Fitting a nanobody to a DUF6985 protein

This site poses a mixed chemical problem: a binder must cover oily and aromatic side chains on helices while accommodating nearby charges and the polar backbone of strands and loops. The target is a DUF6985 domain-containing protein from Ruminococcus albus, possibly just one domain of it. All structures and outcomes here are computed predictions, and real binding may differ.

Target sequence: MSIVKKNYEYDGAWFGKEKVSFNGRVYEVDVQIDSDDEENIPDDAKEVLTDLLNNMENYSSKVAESILDYYNDRRDELGYSDEENPDYPEVNTAEEILDMVSLIGITVPD

Starting nanobody: QVQLQESGGGLVQPGGSLRLSCAASGLTFFITFMSWYRQAPGKERELVATTALNINFPQYADSVKGRFTISRDNAKNTVSLQMNSLKPEDTAVYYCNLFSISAGGKGDYWGQGTQVTVSS

Computed backbone of the complex, before any changes:
């Protein structure tokens, strides 16, 4: 995987798109690389982004658990804890929650 | 440092509309989720709208369903709240909330708030 400047545009930061494997699926994600360098994407930022994209799959289980907690907390706050809601259903496993995530963005800071 | 900045609050007459916006900066995250909360004087902060896991099926408190619409620009980590048919009981400080998940752990971040006042 190679981070290529021509696939990005500078507008106060570098913006582009990358493909990433997560939970056995390929996503196209929006990428923002924070930098004051308008001429080139910094090499250290490319290294961080490359490492993240190559290793995203390794985080999927821990990330899924965190998403499940977030999902259930928001259900509780809206009062759905004991109610069936077709648009916000009860979900009890980390694996099920990953089927529901549709979009992921990545920001690489200075 | 992650920073959240709300904008778009103000004074409006009953039945009017406002659009709130919240921009996040300083992020290093795989996954972020954004929500709007509000707090009226003397009351507890309450969840108003959340992007949940799927922006195509956002969720709302019963008191705002059909009147408020949350939307998100994933490329810029910006969330907006379109508030229509405003009522005096919508008067509150509105807070943007960002929940993040990264390799280094979880983050829960709050903006400073923007005042919405609905009064004739």
């Amino acid at each position: 995987m190679s981070i290529v400047k021509k696939n990005y545009e500078y507008d106060g930061a570098w913006f582009g798109k990358e493909k990433v494997s997560f939970n056995g699926r390929v996503y196209e994600v929006d990428v923002q690389i924070d930098s004051d360098d308008e001429e080139n994407i910094p090499d250290d930022a490319k290294e961080v982004l490359t490492d993240l994209l190559n290793n995203m799959e390794n985080y999927s289980s821990k990330v899924a658990e965190s998403i499940l907690d977030y999902y259930n907390d928001r259900r509780d706050e809206l009062g759905y804890s004991d109610e069936e809601n077709p648009d916000y259903p009860e979900v009890n496993t980390a694996e099920e929650i990953l089927d529901m995530v549709s979009l992921i963005g990545i920001t690489v800071p200075d | 440092q992650v920073q959240l900045q709300e904008s778009g609050g103000g004074l409006v007459q009953p039945g009017g509309s406002l659009r709130l916006s919240c921009a996040a900066s300083g992020l290093t995250f795989f996954i972020t989720f954004m929500s709007w909360y509000r707090q009226a004087p003397g009351k507890e902060r309450e969840l108003v709208a959340t992007t949940a896991l799927n922006i195509n099926f956002p969720q709302y408190a019963d008191s705002v369903k059909g009147r408020f619409t949350i939307s998100r620009d994933n490329a810029k980590n910006t969330v907006s709240l379109q508030m229509n048919s405003l009522k005096p009981e919508d008067t509150a400080v509105y807070y943007c909330n960002l929940f993040s998940i990264s390799a280094g752990g979880k983050g829960d971040y709050w903006g400073q708030g923007t005042q919405v006042t609905v009064s004739s």

Numbering is sequential along each chain, not an antibody scheme. Each trial mutates the binder and is compared with the working design, the best so far, which changes only when mutations are kept.

Q: Binder Thr28 rests on target Pro109, and binder Phe29 grazes target Ile106 and Thr107. Tighter or looser binding after p.Thr28Gly and p.Phe29Ala?

A: Neither, the prediction says. Gly28 only brushes the target, but Ala29 forms a backbone hydrogen bond with target Thr107, perhaps compensating.

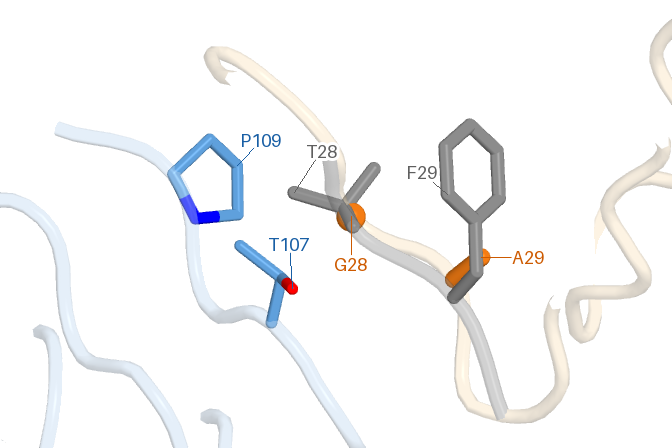
Mutations p.Thr28Gly and p.Phe29Ala near target Thr107 and Pro109, with old side chains gray, new ones orange and target residues blue. Here and below, any dashes link polar atoms that lie close in one sampled model; the discussion ignores those that don't recur across predictions.

Q: Can I order p.Phe29Tyr, p.Phe33Lys and p.Leu53Phe without losing binding? Besides Phe29's light contact, Phe33 lies against target Ile67 and Tyr70, and Leu53 against target Ile67, Tyr71, Ile97 and Met100.

A: No, predicted binding drops sharply, and no reliable complex emerges. Burying lysine's charge on a hydrophobic patch is a plausible cause, though the mutations cannot be separated.

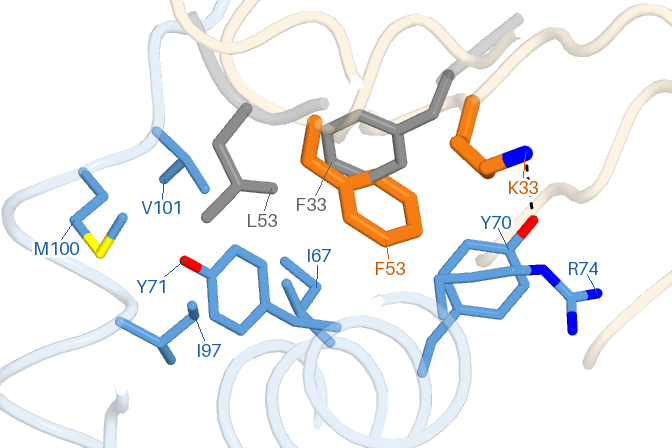
Mutations p.Phe33Lys and p.Leu53Phe near target Ile67, Tyr70 and Tyr71.

Q: Binder Phe99 meets target Tyr70, and binder Ile101 covers target Val63, Ser66 and Ile67. Do p.Phe99Asn and p.Ile101Tyr weaken the interaction?

A: No, the modelled strength is essentially unaffected. The binder shifts, Asn99 makes little contact, and Tyr101 lies on target Ser66 and Tyr70, possibly replacing the lost ring.

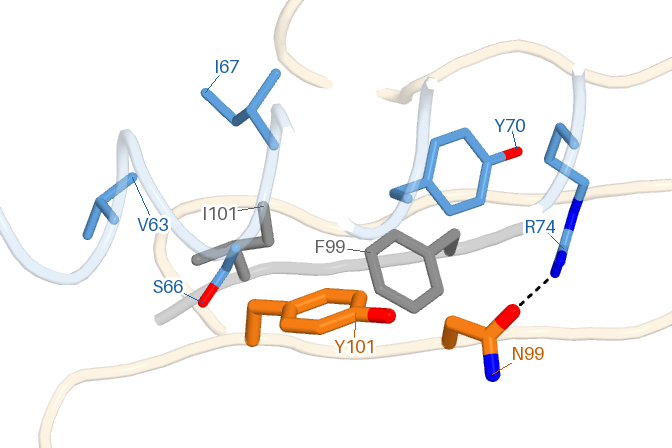
Mutations p.Phe99Asn and p.Ile101Tyr near target Ser66, Ile67 and Tyr70.

Q: My supervisor asked me to check p.Ala103Val, where the alanine touches target Tyr59. Is this version a better binder?

A: No, they are predicted to be on par. Valine touches the same ring, so its extra carbons apparently add little.

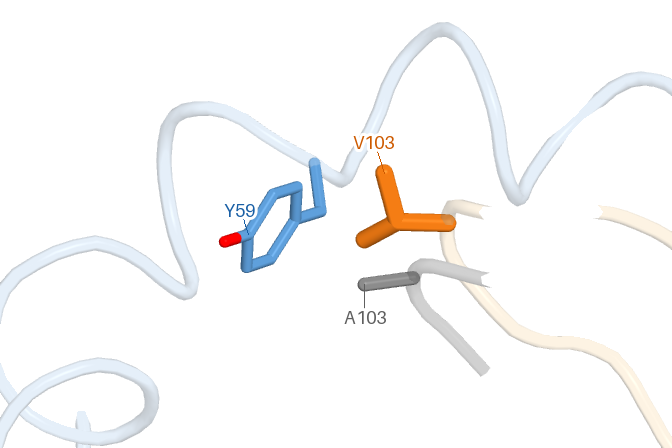
Mutation p.Ala103Val beside target Tyr59.

Q: Binder Phe33 covers target Ile67 and Tyr70, while binder Gln59 contacts target Tyr88 and hydrogen-bonds to the target's Asp87 backbone. Do p.Phe33Arg and p.Gln59Pro make a weaker binder?

A: Yes, much weaker in the prediction, with no convincing binding arrangement. Charge at position 33 is again suspect, but proline also removes a hydrogen-bonding side chain and constrains the backbone.

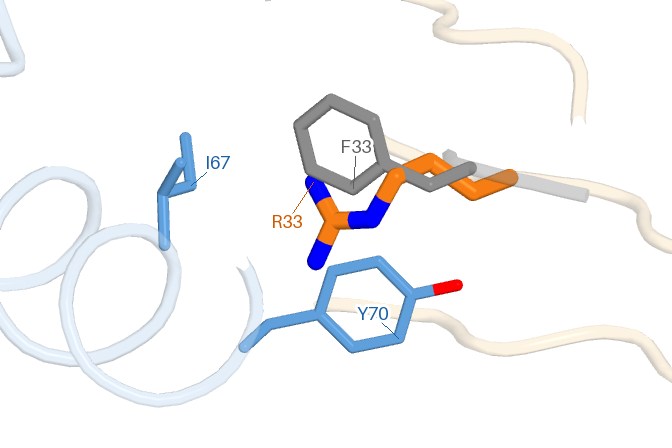
Mutation p.Phe33Arg near target Ile67 and Tyr70.

Q: Binder Lys106 leans on target Ser66. Tighter or looser binding after p.Lys106Asp?

A: Neither, really, as computed. Aspartate hydrogen-bonds to that serine, and the tolerance of reversed charge suggests an undemanding position.

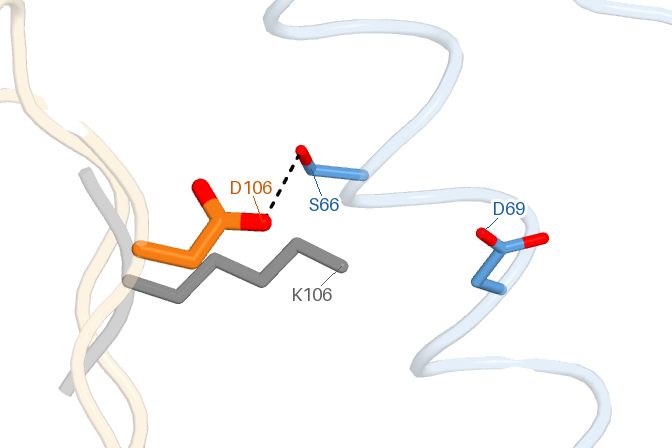
Mutation p.Lys106Asp near target Ser66 and Asp69.

Q: Can I safely order p.Ile31Gly and p.Leu53Ile? Ile31 skims target Phe22, Val63 and Ile67, and Leu53 sits among target Ile67, Tyr71, Ile97 and Met100.

A: Yes, predicted binding holds steady. Gly31 makes no lasting contact, while Ile53 retains Tyr71, Ile97 and Met100, probably because it is similarly oily.

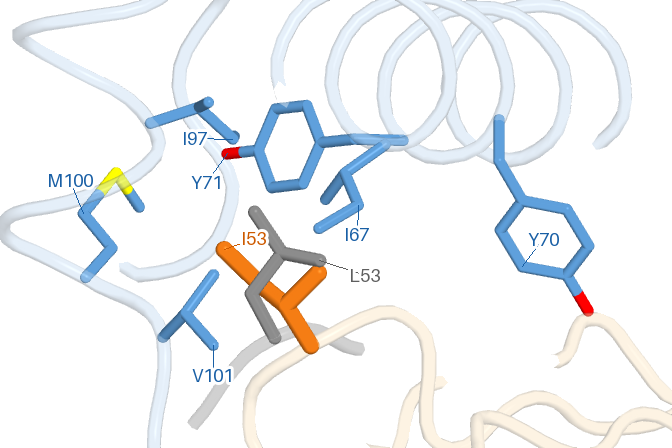
Mutation p.Leu53Ile near target Tyr71, Ile97 and Met100.

Q: Binder Asn54 grazes target Met100 and Ser102, binder Lys106 rests on target Ser66, and binder Asp108 has no stable partner. Do p.Asn54Gln, p.Lys106Thr and p.Asp108Glu weaken the interaction?

A: No, little change is expected. Gln54 and Thr106 touch only lightly and Glu108 remains free, so little seems to be at stake.

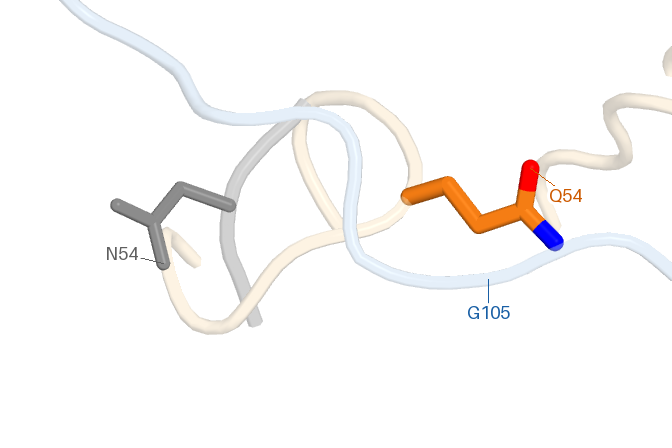
Mutation p.Asn54Gln near target Gly105, with the old binder overlaid on the new pose.

Q: Binder Thr50 hydrogen-bonds to target Tyr70, and binder Asn56 has no steady contact. Could you check whether p.Thr50Tyr with p.Asn56Asp gives a better binder?

A: Yes, it is the better binder by prediction, and both mutations are kept. Tyr50 lies against target Tyr70 and Arg74, while Asp56 brushes target Ser102 and Ile104. The binder shifts: its Leu53 leaves target Tyr71 and Ile97, and its Asn54 hydrogen-bonds to the backbone of target Ile104 and Gly105. Ring packing and backbone pairing may both contribute.

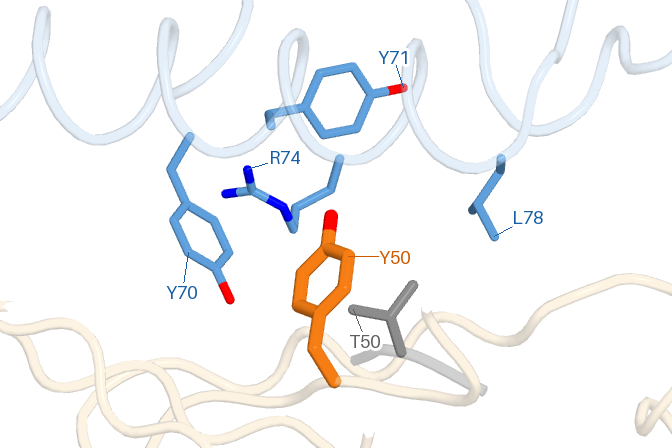
Mutation p.Thr50Tyr near target Tyr70 and Arg74.

Q: Binder Ile55 contacts target Val101, Ser102 and Leu103, whereas binder Pro58 has no regular partner. Do p.Ile55Leu and p.Pro58Thr make a weaker binder?

A: No, a stronger one is predicted, and both join the working design. Leu55 bridges target Ile67 and Leu103, Thr58 stays free, and binder Asp56 now pairs backbones with target Ser102. Leucine's shape or the release of proline's constraint may help CDR2 settle.

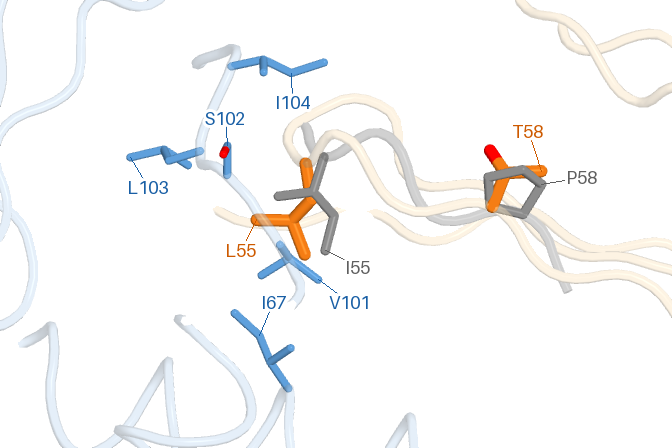
Mutations p.Ile55Leu and p.Pro58Thr near target Ile67, Ser102 and Leu103.

Q: Binder Phe30 covers target Leu52, Met56, Tyr59 and Val63, Phe33 meets target Tyr70, and Leu55 spans target Ile67 and Leu103. Tighter or looser after p.Phe30Glu, p.Phe33Leu and p.Leu55Asp?

A: Far looser, as modelled, with no dependable placement. Two acids on oily surfaces would be costly to strip of water, although the lost ring at 33 may also matter.

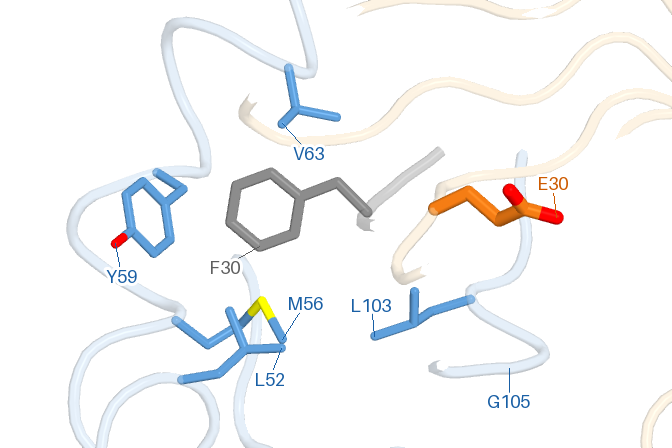
Mutation p.Phe30Glu near target Leu52, Met56, Tyr59 and Val63.

Q: Can I order p.Leu27Val, p.Phe30Val and p.Tyr50Asn without worry? Leu27 grazes target Pro109, Phe30 fills the patch around target Met56, and Tyr50 contacts target Tyr70 and Arg74.

A: Yes, binding is expected to hold. Val27 still grazes Pro109, Val30 merely brushes target Leu52, and Asn50 hydrogen-bonds to Tyr70. Neither ring appears indispensable.

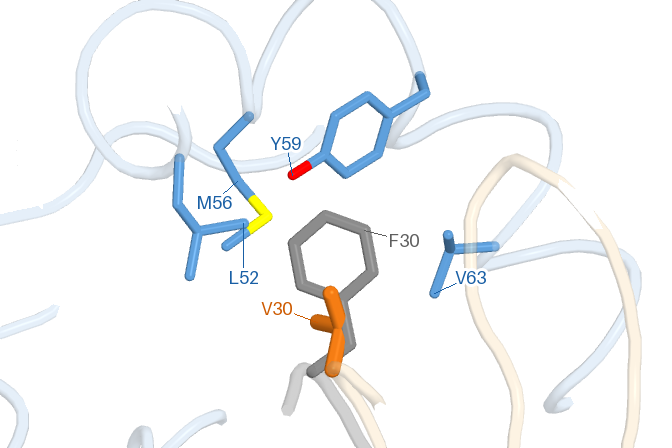
Mutation p.Phe30Val near target Leu52 and Met56.

Q: Binder Ile31 lightly touches target Val63, Ile67 and Leu103, and binder Tyr50 lies on target Tyr70 and Arg74. Do p.Ile31Ser and p.Tyr50Met weaken the interaction?

A: Yes, the computed interaction weakens greatly. Ser31 meets Ile67, while Met50 contacts target Arg74, Leu78 and Tyr88, leaving Tyr70. Threonine, tyrosine and asparagine all engaged Tyr70, so that loss may matter, but so may a hydroxyl among oily residues.

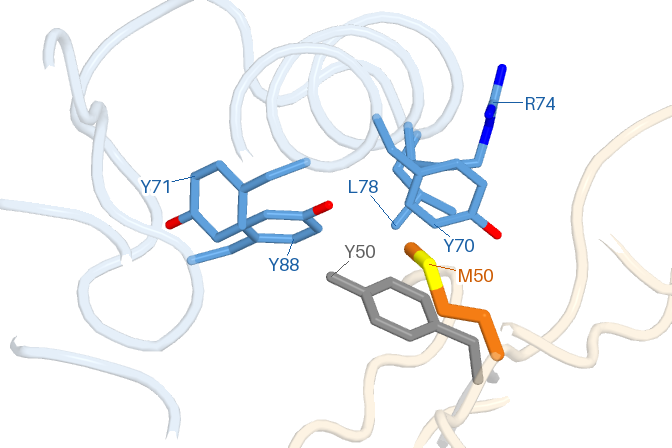
Mutation p.Tyr50Met near target Tyr70, Arg74, Leu78 and Tyr88.

Q: Binder Phe30 touches target Leu52, Met56, Tyr59 and Val63. My supervisor asks: is the p.Phe30Leu version a better binder?

A: No, the two are modelled as comparable. Leucine keeps all but Val63, suggesting that a nonaromatic hydrophobe suffices.

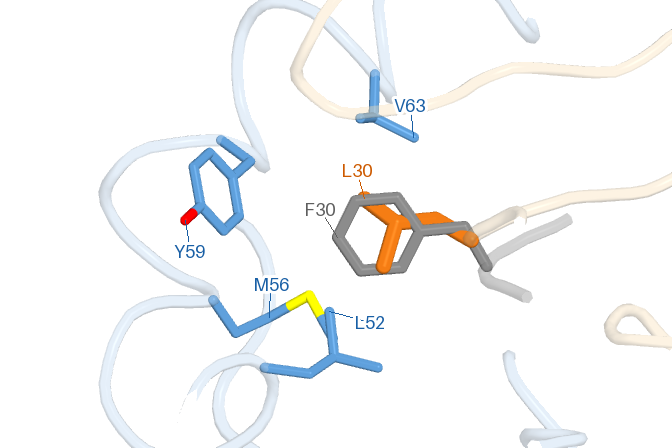
Mutation p.Phe30Leu near target Leu52, Met56 and Tyr59.

Q: Binder Leu27 skims target Pro109, Leu55 contacts target Ile67 and Leu103, and Phe99 meets target Tyr70. Do p.Leu27Trp, p.Leu55Tyr and p.Phe99Glu make a weaker binder?

A: Yes, predicted to be much weaker. Trp27 reaches target Thr107, Tyr55 spreads across target Phe22, Val63 and Val101 to Leu103, and Glu99 stays on Tyr70. Binder Asp56 loses target Ile104. Crowding at 55 or buried charge at 99 could be responsible.

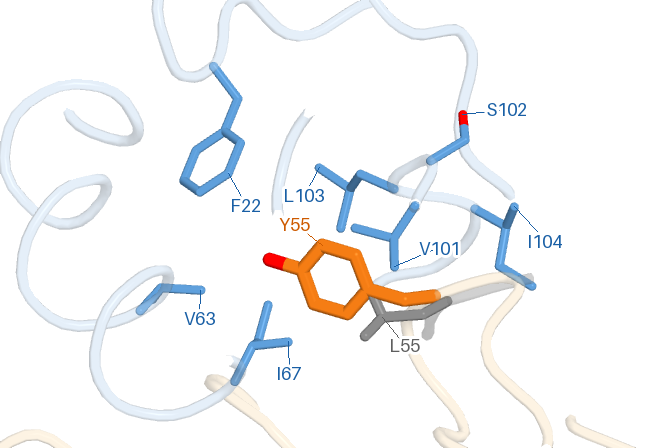
Mutation p.Leu55Tyr near target Phe22, Val63, Val101 and Leu103.

Q: Binder Tyr50 rests on target Tyr70 and Arg74, and binder Lys106 brushes target Ser66 and Asp69. Tighter or looser after p.Tyr50Thr and p.Lys106Thr?

A: Neither, by prediction. Thr106 barely reaches Ser66, while Thr50 and binder Ser35 regain hydrogen bonds to Tyr70. These may replace the ring's packing, which cautions against crediting tyrosine alone for the earlier gain.

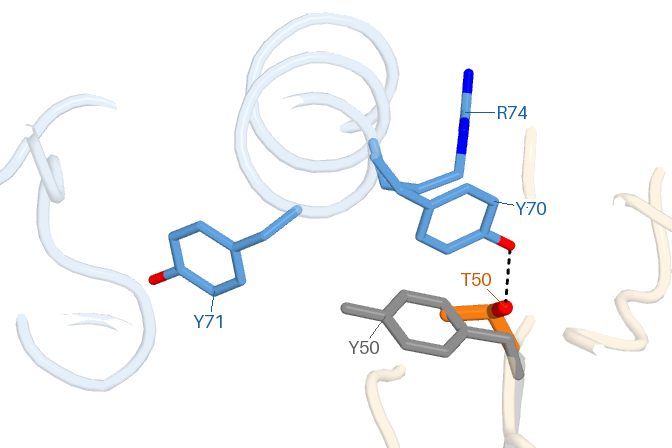
Mutation p.Tyr50Thr near target Tyr70 and Arg74.

Q: Binder Ala103 still touches target Tyr59. Can I order p.Ala103Val in the present working design without losing binding?

A: Yes, modelled binding stays level. Valine again meets Tyr59, and either small hydrophobe seems adequate.

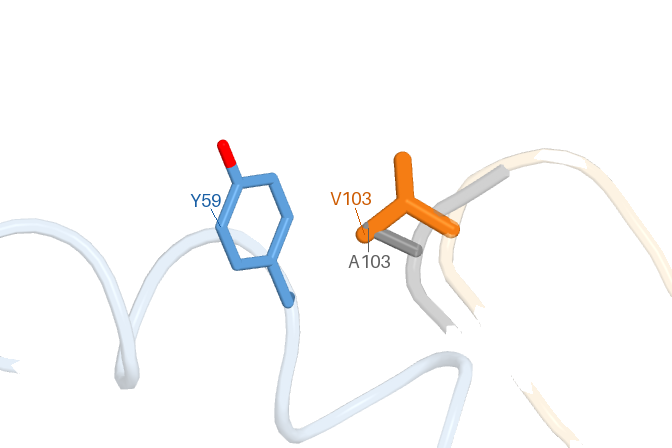
Mutation p.Ala103Val next to target Tyr59.

Q: Binder Phe30 covers the patch around target Met56, Ala52 lacks a steady contact, and Lys106 skims target Ser66 and Asp69. Do p.Phe30Leu, p.Ala52Ser and p.Lys106Thr weaken the interaction?

A: No, the predicted interaction tightens, and all three are kept. Leu30 contacts target Leu52, Met56 and Val63, Ser52 has no stable partner, and Thr106 grazes Ser66. Binder Phe57 gains target Tyr88 and Met100. Since p.Phe30Leu alone was neutral, serine or the combination may be adjusting CDR2, but the cause is unresolved.

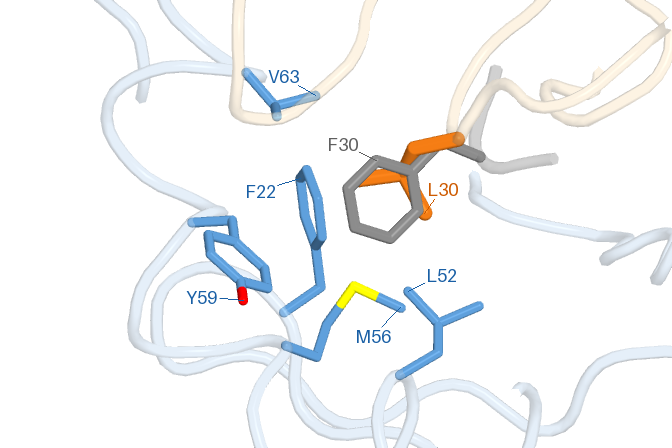
Mutation p.Phe30Leu near target Leu52, Met56 and Val63.

Q: Binder Leu27 only brushes target Pro109. Could you check whether the p.Leu27Arg version is a better binder?

A: Yes, it is predicted to bind better, and the mutation is kept. Arg27 just reaches target Asp110, while binder Thr28 gains contact with target Asp34 and hydrogen bonds to target Val108 and Asp110. Attraction to the acidic target may draw CDR1 into place, though no salt bridge is evident.

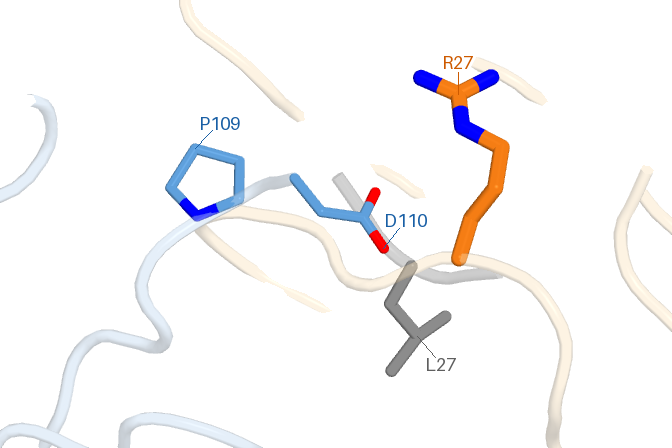
Mutation p.Leu27Arg near target Pro109 and Asp110.

This working design is the overall best, with a confidently modelled interface and far better predicted binding than the start. It carries p.Leu27Arg, p.Phe30Leu, p.Thr50Tyr, p.Ala52Ser, p.Ile55Leu, p.Asn56Asp, p.Pro58Thr and p.Lys106Thr.

Final nanobody: QVQLQESGGGLVQPGGSLRLSCAASGRTFLITFMSWYRQAPGKERELVAYTSLNLDFTQYADSVKGRFTISRDNAKNTVSLQMNSLKPEDTAVYYCNLFSISAGGTGDYWGQGTQVTVSS

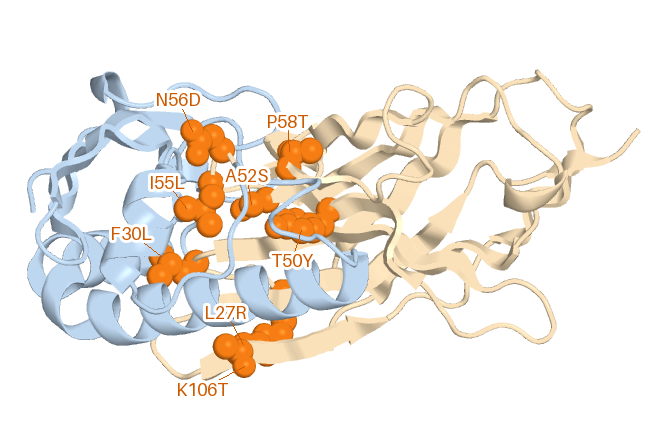
The whole final complex, with the target pale blue, the binder pale orange and side chains differing from the start as orange spheres.

The predictions favor hydrophobic cover for the target's helices: binder Phe33 on target Ile67 and Tyr70, Leu55 between target Ile67 and Leu103, and leucine or phenylalanine at 30 against target Leu52. Binder position 50 accepts tyrosine, threonine or asparagine, each engaging target Tyr70. Binder Phe57, Phe99 and Ile101 extend the cover, while framework Tyr37 and Leu47, never varied, meet target Arg74 and Glu77.

They also favor backbone pairing, through binder Asn54 and Asp56 along target Ser102 to Gly105 and binder Thr28 and Leu30 along target Thr107 to Asp110, with arginine at binder position 27. Binder positions 103 and 106 appear forgiving. They disfavor combinations that place charge at binder positions 30, 33, 55 or 99, tyrosine at 55, or methionine at 50 with serine at 31, although none of these was tried alone.